Interviewer: The starting design is a 68-residue minibinder against dihydromethanopterin reductase (acceptor) from the TACK group.

The target sequence is: MKLMWGITGAGYLLEESFNEVEEVKERFSAKVTTVLTRAGEEVVRVYGLEERLKRISPGGYYEELLTELSEGACGYRAGRLAVKAYDLLFVSPASANTVAKIVHGIADTPVTNAVAQALKGGVPVVVVPTDQAPYVEAPSPHRVDRDLCVGCQPCRAAEACPHGAVKLVEGKAWIDLALCHGCSLCSSTCPYGAIKVGEKVRVKVRSLDLANVDRLRSMEGVRVLSSPSELLAVVKELLGL

The starting binder is: GLEALEEAARSEEGFNFSVDEWFELRDEISERQRRIFEAGEPSEEDEEILEREVRALAEMRAYSDFGR

Structure prediction before any mutation:
């Protein structure tokens, strides 16, 4: 299976998108070409996901990493390659700006150009918009209850965190709030229950962005998912499994 | 610092930091936390600062069109 994956400029659902694409790559021996907007490149750097991205798309045939820096050549080549060489275009996370461009036929980034080419060629396009409900429920960083923490060595939560956010200071764990993504990987690993799960924060979505997602749902050849976790079911469907 | 992050969360323009500006901000937040926890238990004032940081970081992560 050959997947093209479009990353756009949103932190919300970014790591979830990585998790699901990695799962598809592992379970179905998929080859993944990644296409990034400039804003997508920035959020990948901000969230420290560059090394994971290199493992997903290491640069080989059908596993290229295509950026806006190569846009002059990449914009048309990525679109032509996606239409002829790939089974699916997955755009996740899809920022509000990217959704607006798609529904208005604007193809001025590598990702929106890939969408336009996939639609012309009849390649399925699957989109996960970040802004598709009245509110986004954003994860917040976790905390350590230092009264419960006994200072285990090794700390199971520290071993579970892929971001190095759980550290030991003065014989007890603490979580660096700037590094913690609020995921579930460490939250149940402490046998003393010392990881205090961060409460979700509600962020309002503009009615314009909701209207654009509604237009996106009406587009022939486009399938809108509520979250990246639905990707596996779509891939199974395509493969007849 | 924290005030800049909170002001961005309230603005209509949102979180329009460059990558370099973000890493400077992140380093400031991480360094403040390290000092708090090296000194022992956080004070009530420290806990308020930590709660504000948690909210602001979560709001930044929720914003679409980051890094325009």
């Amino acid at each position: 299976m050959k997947l093209m994956w479009g990353i756009t400029g949103a932190g919300y659902l970014l790591e979830e998108s990585f998790n699901e694409v990695e799962e598809v790559k592992e379970r179905f021996s998929a080859k993944v070409t990644t296409v990034l907007t400039r804003a997508g490149e920035e959020v990948v750097r901000v969230y420290g996901l560059e090394e994971r991205l290199k493992r997903i798309s290491p640069g080989g045939y059908y596993e290229e990493l295509l950026t806006e820096l190569s846009e002059g050549a990449c914009g048309y080549r990525a679109g032509r390659l996606a239409v002829k060489a790939y089974d699916l275009l997955f755009v996740s996370p899809a920022s509000a700006n990217t959704v607006a461009k798609i529904v208005h036929g604007i193809a001025d980034t590598p990702v929106t150009n890939a969408v336009a080419q996939a639609l012309k060629g009849g390649v399925p396009v699957v989109v996960v918009p970040t802004d598709q409900a009245p509110y986004v429920e954003a994860p917040s960083p976790h905390r350590v209850d230092r009264d419960l923490c006994v200072g285990c060595q090794p700390c199971r939560a520290a071993e579970a965190c892929p971001h190095g956010a759980v550290k030991l200071v003065e014989g007890k764990a603490w979580i660096d709030l700037a590094l913690c993504h609020g995921c579930s990987l460490c939250s149940s690993t402490c046998p003393y229950g010392a990881i205090k799960v961060g409460e979700k924060v509600r962020v309002k979505v503009r009615s314009l962005d909701l209207a654009n997602v509604d237009r996106l749902r009406s587009m022939e050849g486009v399938r809108v998912l509520s979250s990246p976790s639905e990707l596996l079911a779509v891939v199974k469907e395509l493969l007849g499994l | 610092g924290l005030e800049a992050l909170e002001e961005a969360a309230r603005s209509e323009e949102g979180f329009n930091f460059s990558v370099d500006e973000w890493f400077e901000l992140r380093d400031e937040i991480s360094e403040r936390q390290r000092r708090i926890f090296e000194a022992g238990e956080p004070s009530e004032e420290d806990e308020e600062i930590l709660e504000r940081e948690v909210r602001a970081l979560a709001e930044m992560r929720a914003y679409s069109d980051f890094g325009r």

How does it sit?

Designer: Every structure and outcome here is a computed prediction, with nothing measured in a lab. The binder's second and third helices lie against the target, both touching its loop around L177. Binder R61 reaches target Y47 and H181, and the binder's tail hydrogen-bonds to the target backbone at G9, A96 and N97. Each candidate is compared with the template, meaning the best design so far.

Interviewer: What does F37H/R61D do?

Designer: Binder F37 rests on target R146 and W174, while R61, besides touching Y47 and H181, bonds to the target backbone at Y12 and C180. The candidate ranks about level, so the template stays. H37 hydrogen-bonds to target R146 and the V169 backbone, and D61 to target Y47. These polar contacts may offset the losses, though the two swaps can't be judged separately.

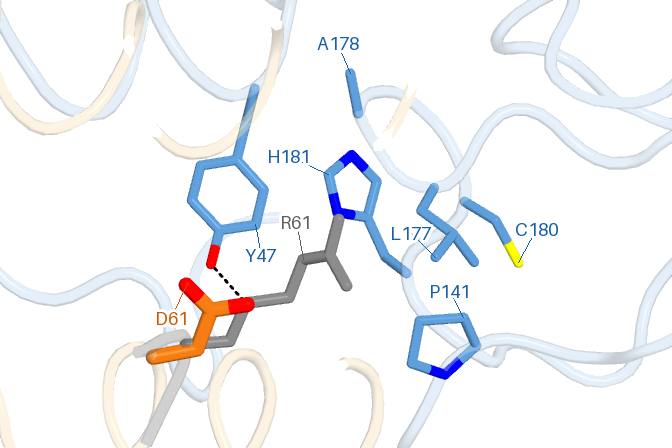
R61D is shown with the old side chain gray, the new one orange, and target residues including Y47, C180 and H181 blue. The close-ups each come from a single predicted structure, whose polar contacts are dashed; a bond that most other predictions lack is treated as absent in the text.

Interviewer: And Q33K/A58M?

Designer: Binder Q33 touches target W174 and L177 and bonds to the L177 backbone; A58 sits against target S140 and V201. Predicted affinity decreases sharply, and no reliable placement emerges. Either the added charge or the added bulk could be responsible.

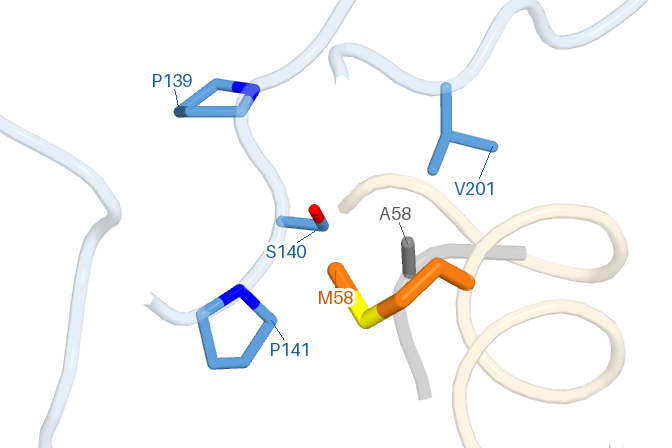
A58M is shown beside target P139, S140, P141 and V201.

Interviewer: How about Q33A/D65N?

Designer: Both original residues bond to the target backbone, Q33 at L177 and D65 at N97. This candidate ranks lower. A33 only grazes target W174, and N65 only grazes target G9. Losing those hydrogen bonds is a plausible cause, with each swap's share unknown.

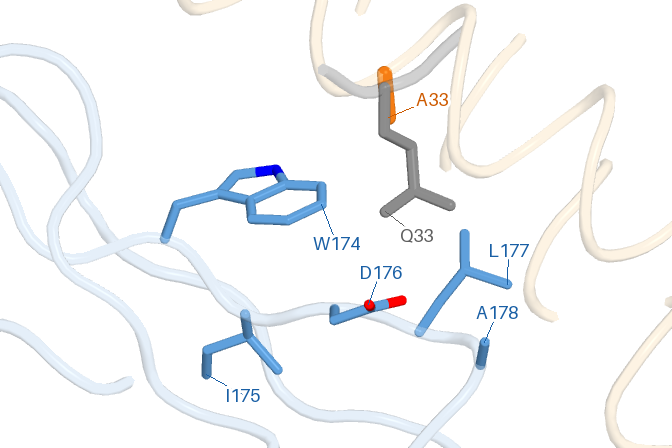
Q33A is shown with the target stretch from W174 to A178.

Interviewer: What happens with E47L?

Designer: Binder E47, on the third helix, forms a salt bridge with target R143. The calculation strongly disfavors the swap and leaves the binder's position uncertain. Leucine cannot pair with arginine's charge, although that alone may not explain so large a drop.

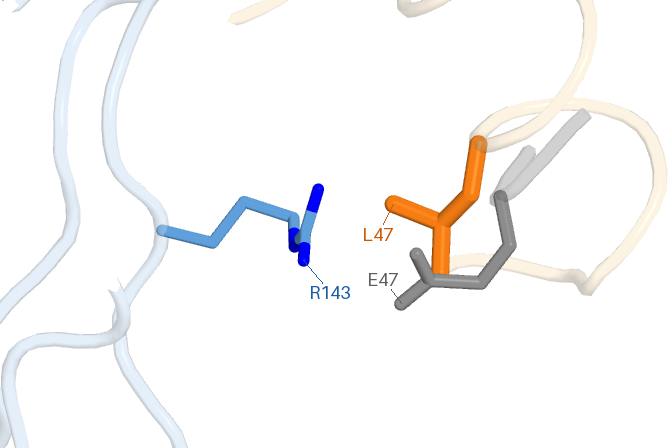
E47L is shown near target R143.

Interviewer: What about A56L/E59Q?

Designer: Both lie on the third helix, where A56 has no lasting target contact and E59 leans on target V201. Predicted affinity increases, and this becomes the template. Q59 reaches target V203 as well as V201, while L56 still makes no steady contact. A neutral amide may suit those valines better than a charge, or leucine may help indirectly. The salt bridge from binder E47 to target R143 disappears, so that bridge is evidently dispensable here.

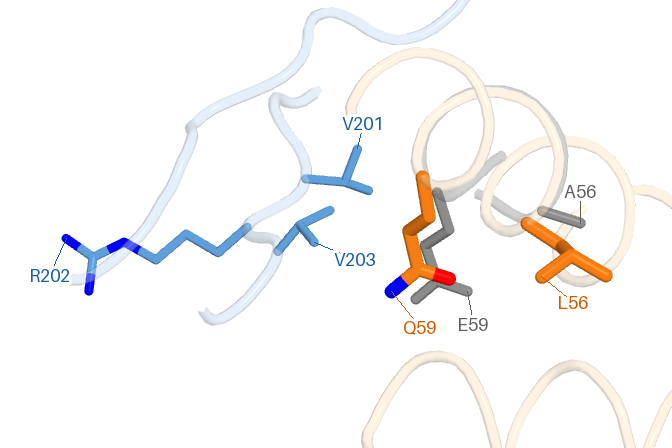
E59Q and A56L are shown with target V201, R202 and V203.

Interviewer: How does W22Y fare?

Designer: Binder W22, on the second helix, lies against target V46. The candidate ranks higher, so W22Y joins A56L/E59Q in the template. Y22 keeps the V46 contact, and binder S64 picks up a hydrogen bond to target T130. The smaller ring may let the binder settle more comfortably, but the local contacts offer no clear explanation.

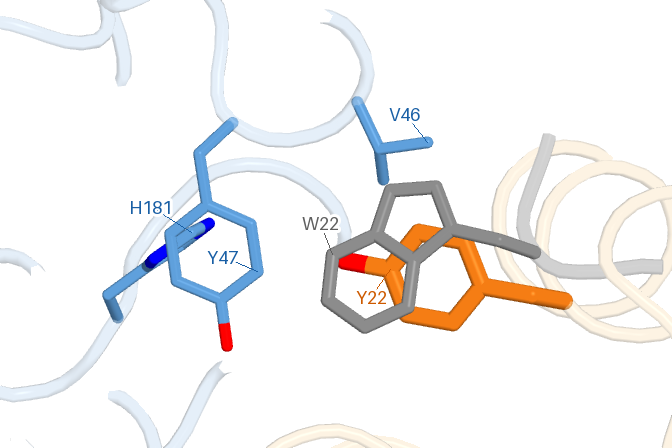
W22Y is shown beside target V46, Y47 and H181.

Interviewer: And L57T?

Designer: Binder L57, on the third helix, meets target A178 in this template. The candidate ranks far lower. T57 only brushes target L177 and A178, the binder shifts, and its I29 loses contact with L177. Threonine is shorter, more polar and less suited to a helix, so it probably supports this nonpolar patch poorly.

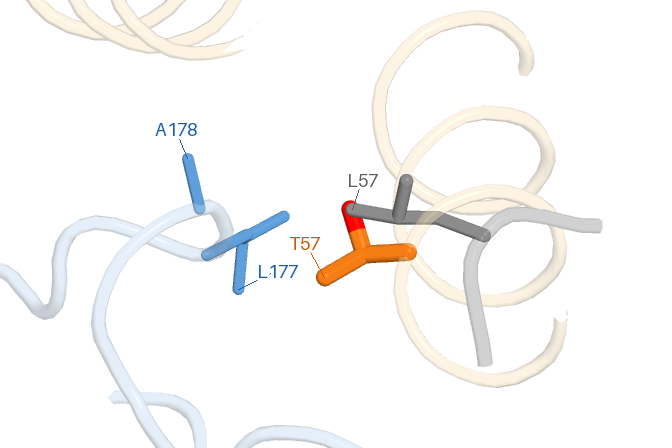
L57T is shown with target L177 and A178.

Interviewer: What comes of E12D?

Designer: Binder E12 sits in a loop and forms a salt bridge with target K204. Predicted affinity is essentially unchanged, and the template stays. D12 still touches K204 but trades the bridge for hydrogen bonds to target S207. This loop seems able to use either arrangement.

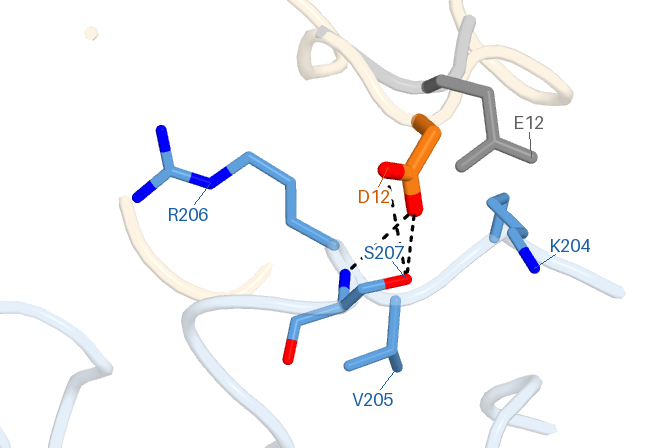
E12D is shown alongside target K204, V205, R206 and S207.

Interviewer: What about R61L?

Designer: Binder R61, late in the third helix, lies against target Y47 and H181. Its hydrogen bonds reach both, along with the target backbone at Y12, A178 and C180. The swap is heavily disfavored by the calculation. The binder moves, with L61 touching target V46 and P141 and making a backbone bond to target G11, while binder Y22 and F23 leave V46. Leucine's side chain cannot hydrogen-bond, which likely undoes the network that positions the helix.

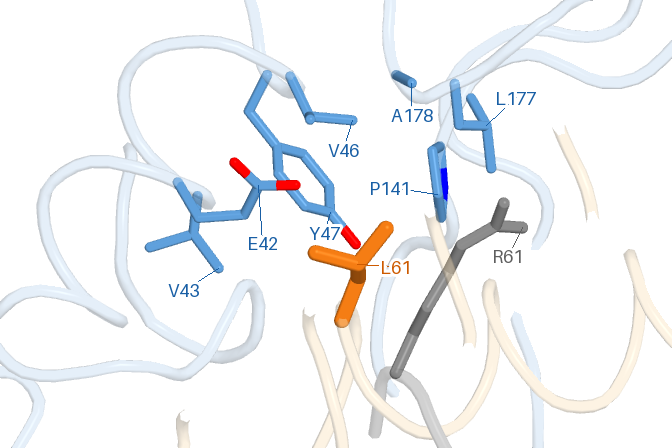
R61L is shown among target residues including V46, Y47, P141 and A178.

Interviewer: How does V54L/L57Y compare?

Designer: Binder V54 contacts target P141 and L177, and L57, a helical turn away, contacts target A178. Predicted affinity decreases greatly, with no dependable pose to inspect. Both swaps add bulk, so crowding is a reasonable guess, but neither can be singled out.

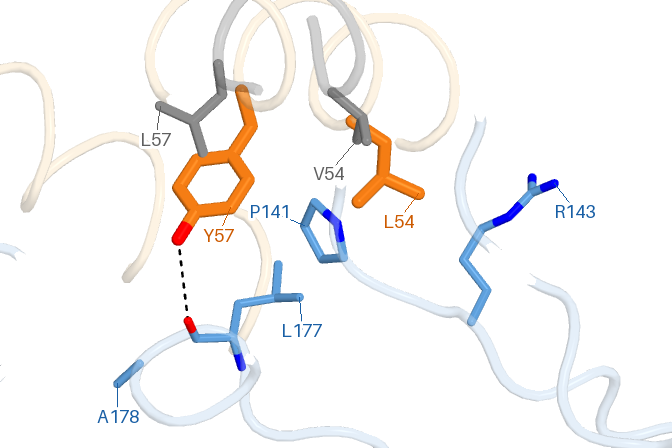
V54L and L57Y are shown with target P141, R143, L177 and A178.

Interviewer: And G14Q?

Designer: Binder G14, in a loop, makes only glancing contact with target R206. The ranking hardly moves, so glycine stays. Q14 bonds to the backbone of target K204, but binder E12 loses its salt bridge there and binder D65 loses its bond to target N97. The gains and losses may cancel.

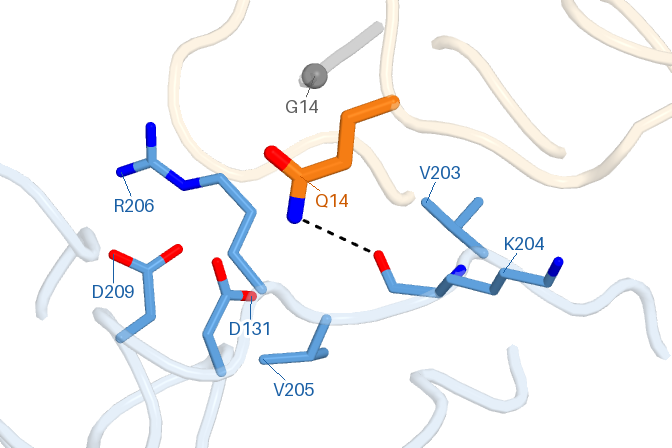
G14Q is shown near target residues including V203, K204 and R206.

Interviewer: What does I29E/R61L do?

Designer: Binder I29, on the second helix, covers target L177 and A178, and R61 holds its polar network around target H181. This candidate ranks much lower and has no trustworthy placement. R61L is already strongly disfavored alone. A charge against target L177 could add to the harm, but this pair can't establish that.

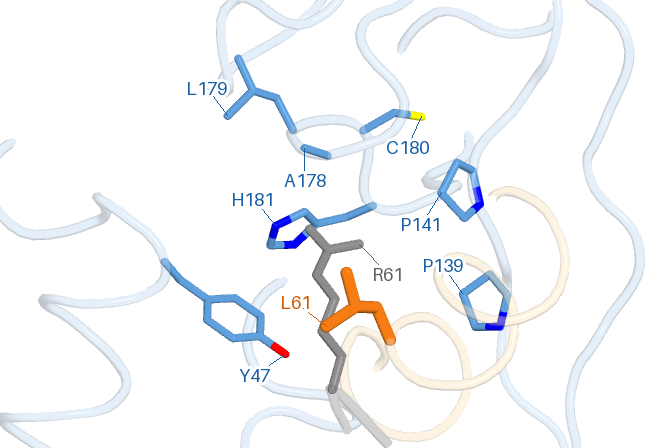
R61L is laid onto the template's pose, near target Y47, A178, C180 and H181.

Interviewer: How about E12K/F37L?

Designer: Binder E12 pairs with target K204, and F37 spreads across target R146, V169, E170 and W174. The calculation has no real preference, and the template is retained. K12 merely skims target K204 and R206, while L37 keeps only V169. Shedding these contacts at so little cost suggests that neither position carries much of the interface.

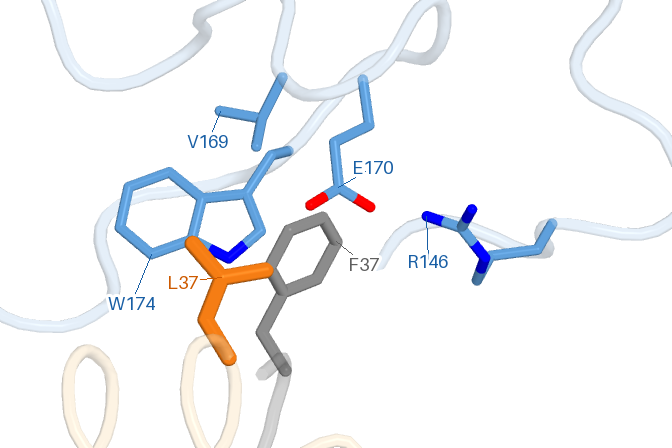
F37L is shown with target R146, V169, E170 and W174.

Interviewer: What happens with R61I?

Designer: This replaces the arginine that links target Y47, H181 and the nearby backbone. Predicted affinity decreases. The binder shifts, and I61 touches target V46, Y47, P141 and L177, with a backbone bond to target G11. That broader packing may explain why the penalty is milder than with leucine. Aspartate was tolerated alongside F37H on an earlier template, so the preference may be for polarity more than positive charge.

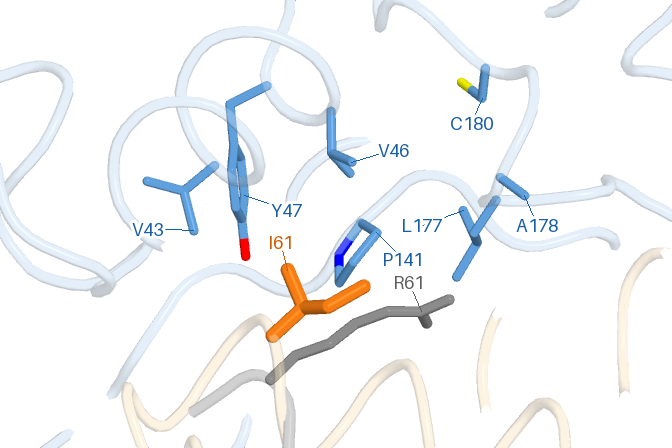
R61I is shown among target residues including V46, Y47, P141 and L177.

Interviewer: And Q33K by itself?

Designer: Binder Q33 nestles against target W174 and L177, bonding to the target backbone at I175 and L177. The candidate ranks far below the template, and its pose is unresolved. Glutamine's amide both donates and accepts hydrogen bonds, whereas lysine only donates and brings a charge, which probably suits this backbone poorly. The swap could account for the Q33K/A58M result, leaving the effect of A58M unknown.

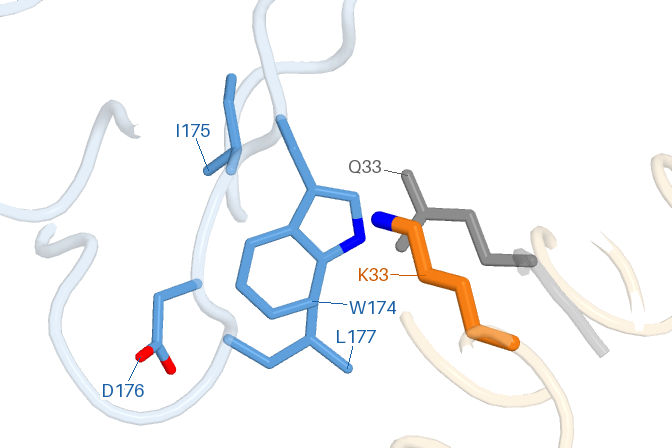
Q33K is shown beside target W174, I175, D176 and L177.

Interviewer: How does F37Y fare?

Designer: The ring of binder F37 contacts target R146, V169, E170 and W174. Predicted affinity holds about steady, so the swap isn't kept. Y37 hydrogen-bonds to E170 and retains V169 but gives up R146 and W174, apparently an even exchange at a tolerant position.

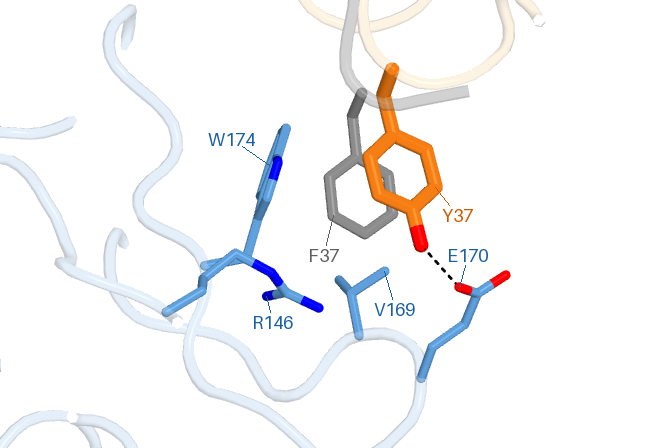
F37Y is shown with target R146, V169, E170 and W174.

Interviewer: Which design is best overall?

Designer: The one carrying W22Y/A56L/E59Q, which ranks far higher than the start and has a confidently predicted interface.

Its sequence is: GLEALEEAARSEEGFNFSVDEYFELRDEISERQRRIFEAGEPSEEDEEILEREVRLLAQMRAYSDFGR

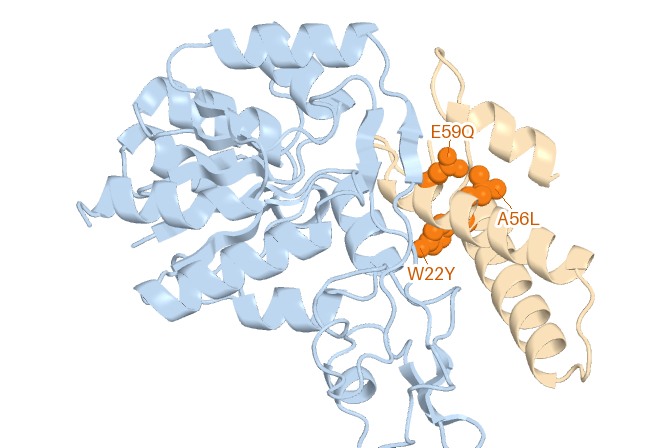
The whole final complex is shown with the target pale blue, the binder pale orange, and the side chains changed by W22Y/A56L/E59Q as orange spheres.

Interviewer: What does this target want from a binder?

Designer: The predictions favor hydrogen bonds to the target backbone between I175 and C180, surrounded by nonpolar packing. Binder Q33 and R61 supply those bonds, while I29, V54 and L57 cover the target's L177 and A178 patch. Tyrosine is preferred to tryptophan at binder position 22, against target V46. Neutral Q59 beside target V201 and V203 is favored together with L56, though only as a pair. Binder positions 12, 14 and 37 accept the substitutions tried without clear benefit.

On the binder, the predictions argue against lysine at 33, leucine or isoleucine at 61, threonine at 57, enlarging 54 and 57 together, and the Q33A/D65N pair. They also favor glutamate over leucine at 47, for reasons the contacts leave unclear.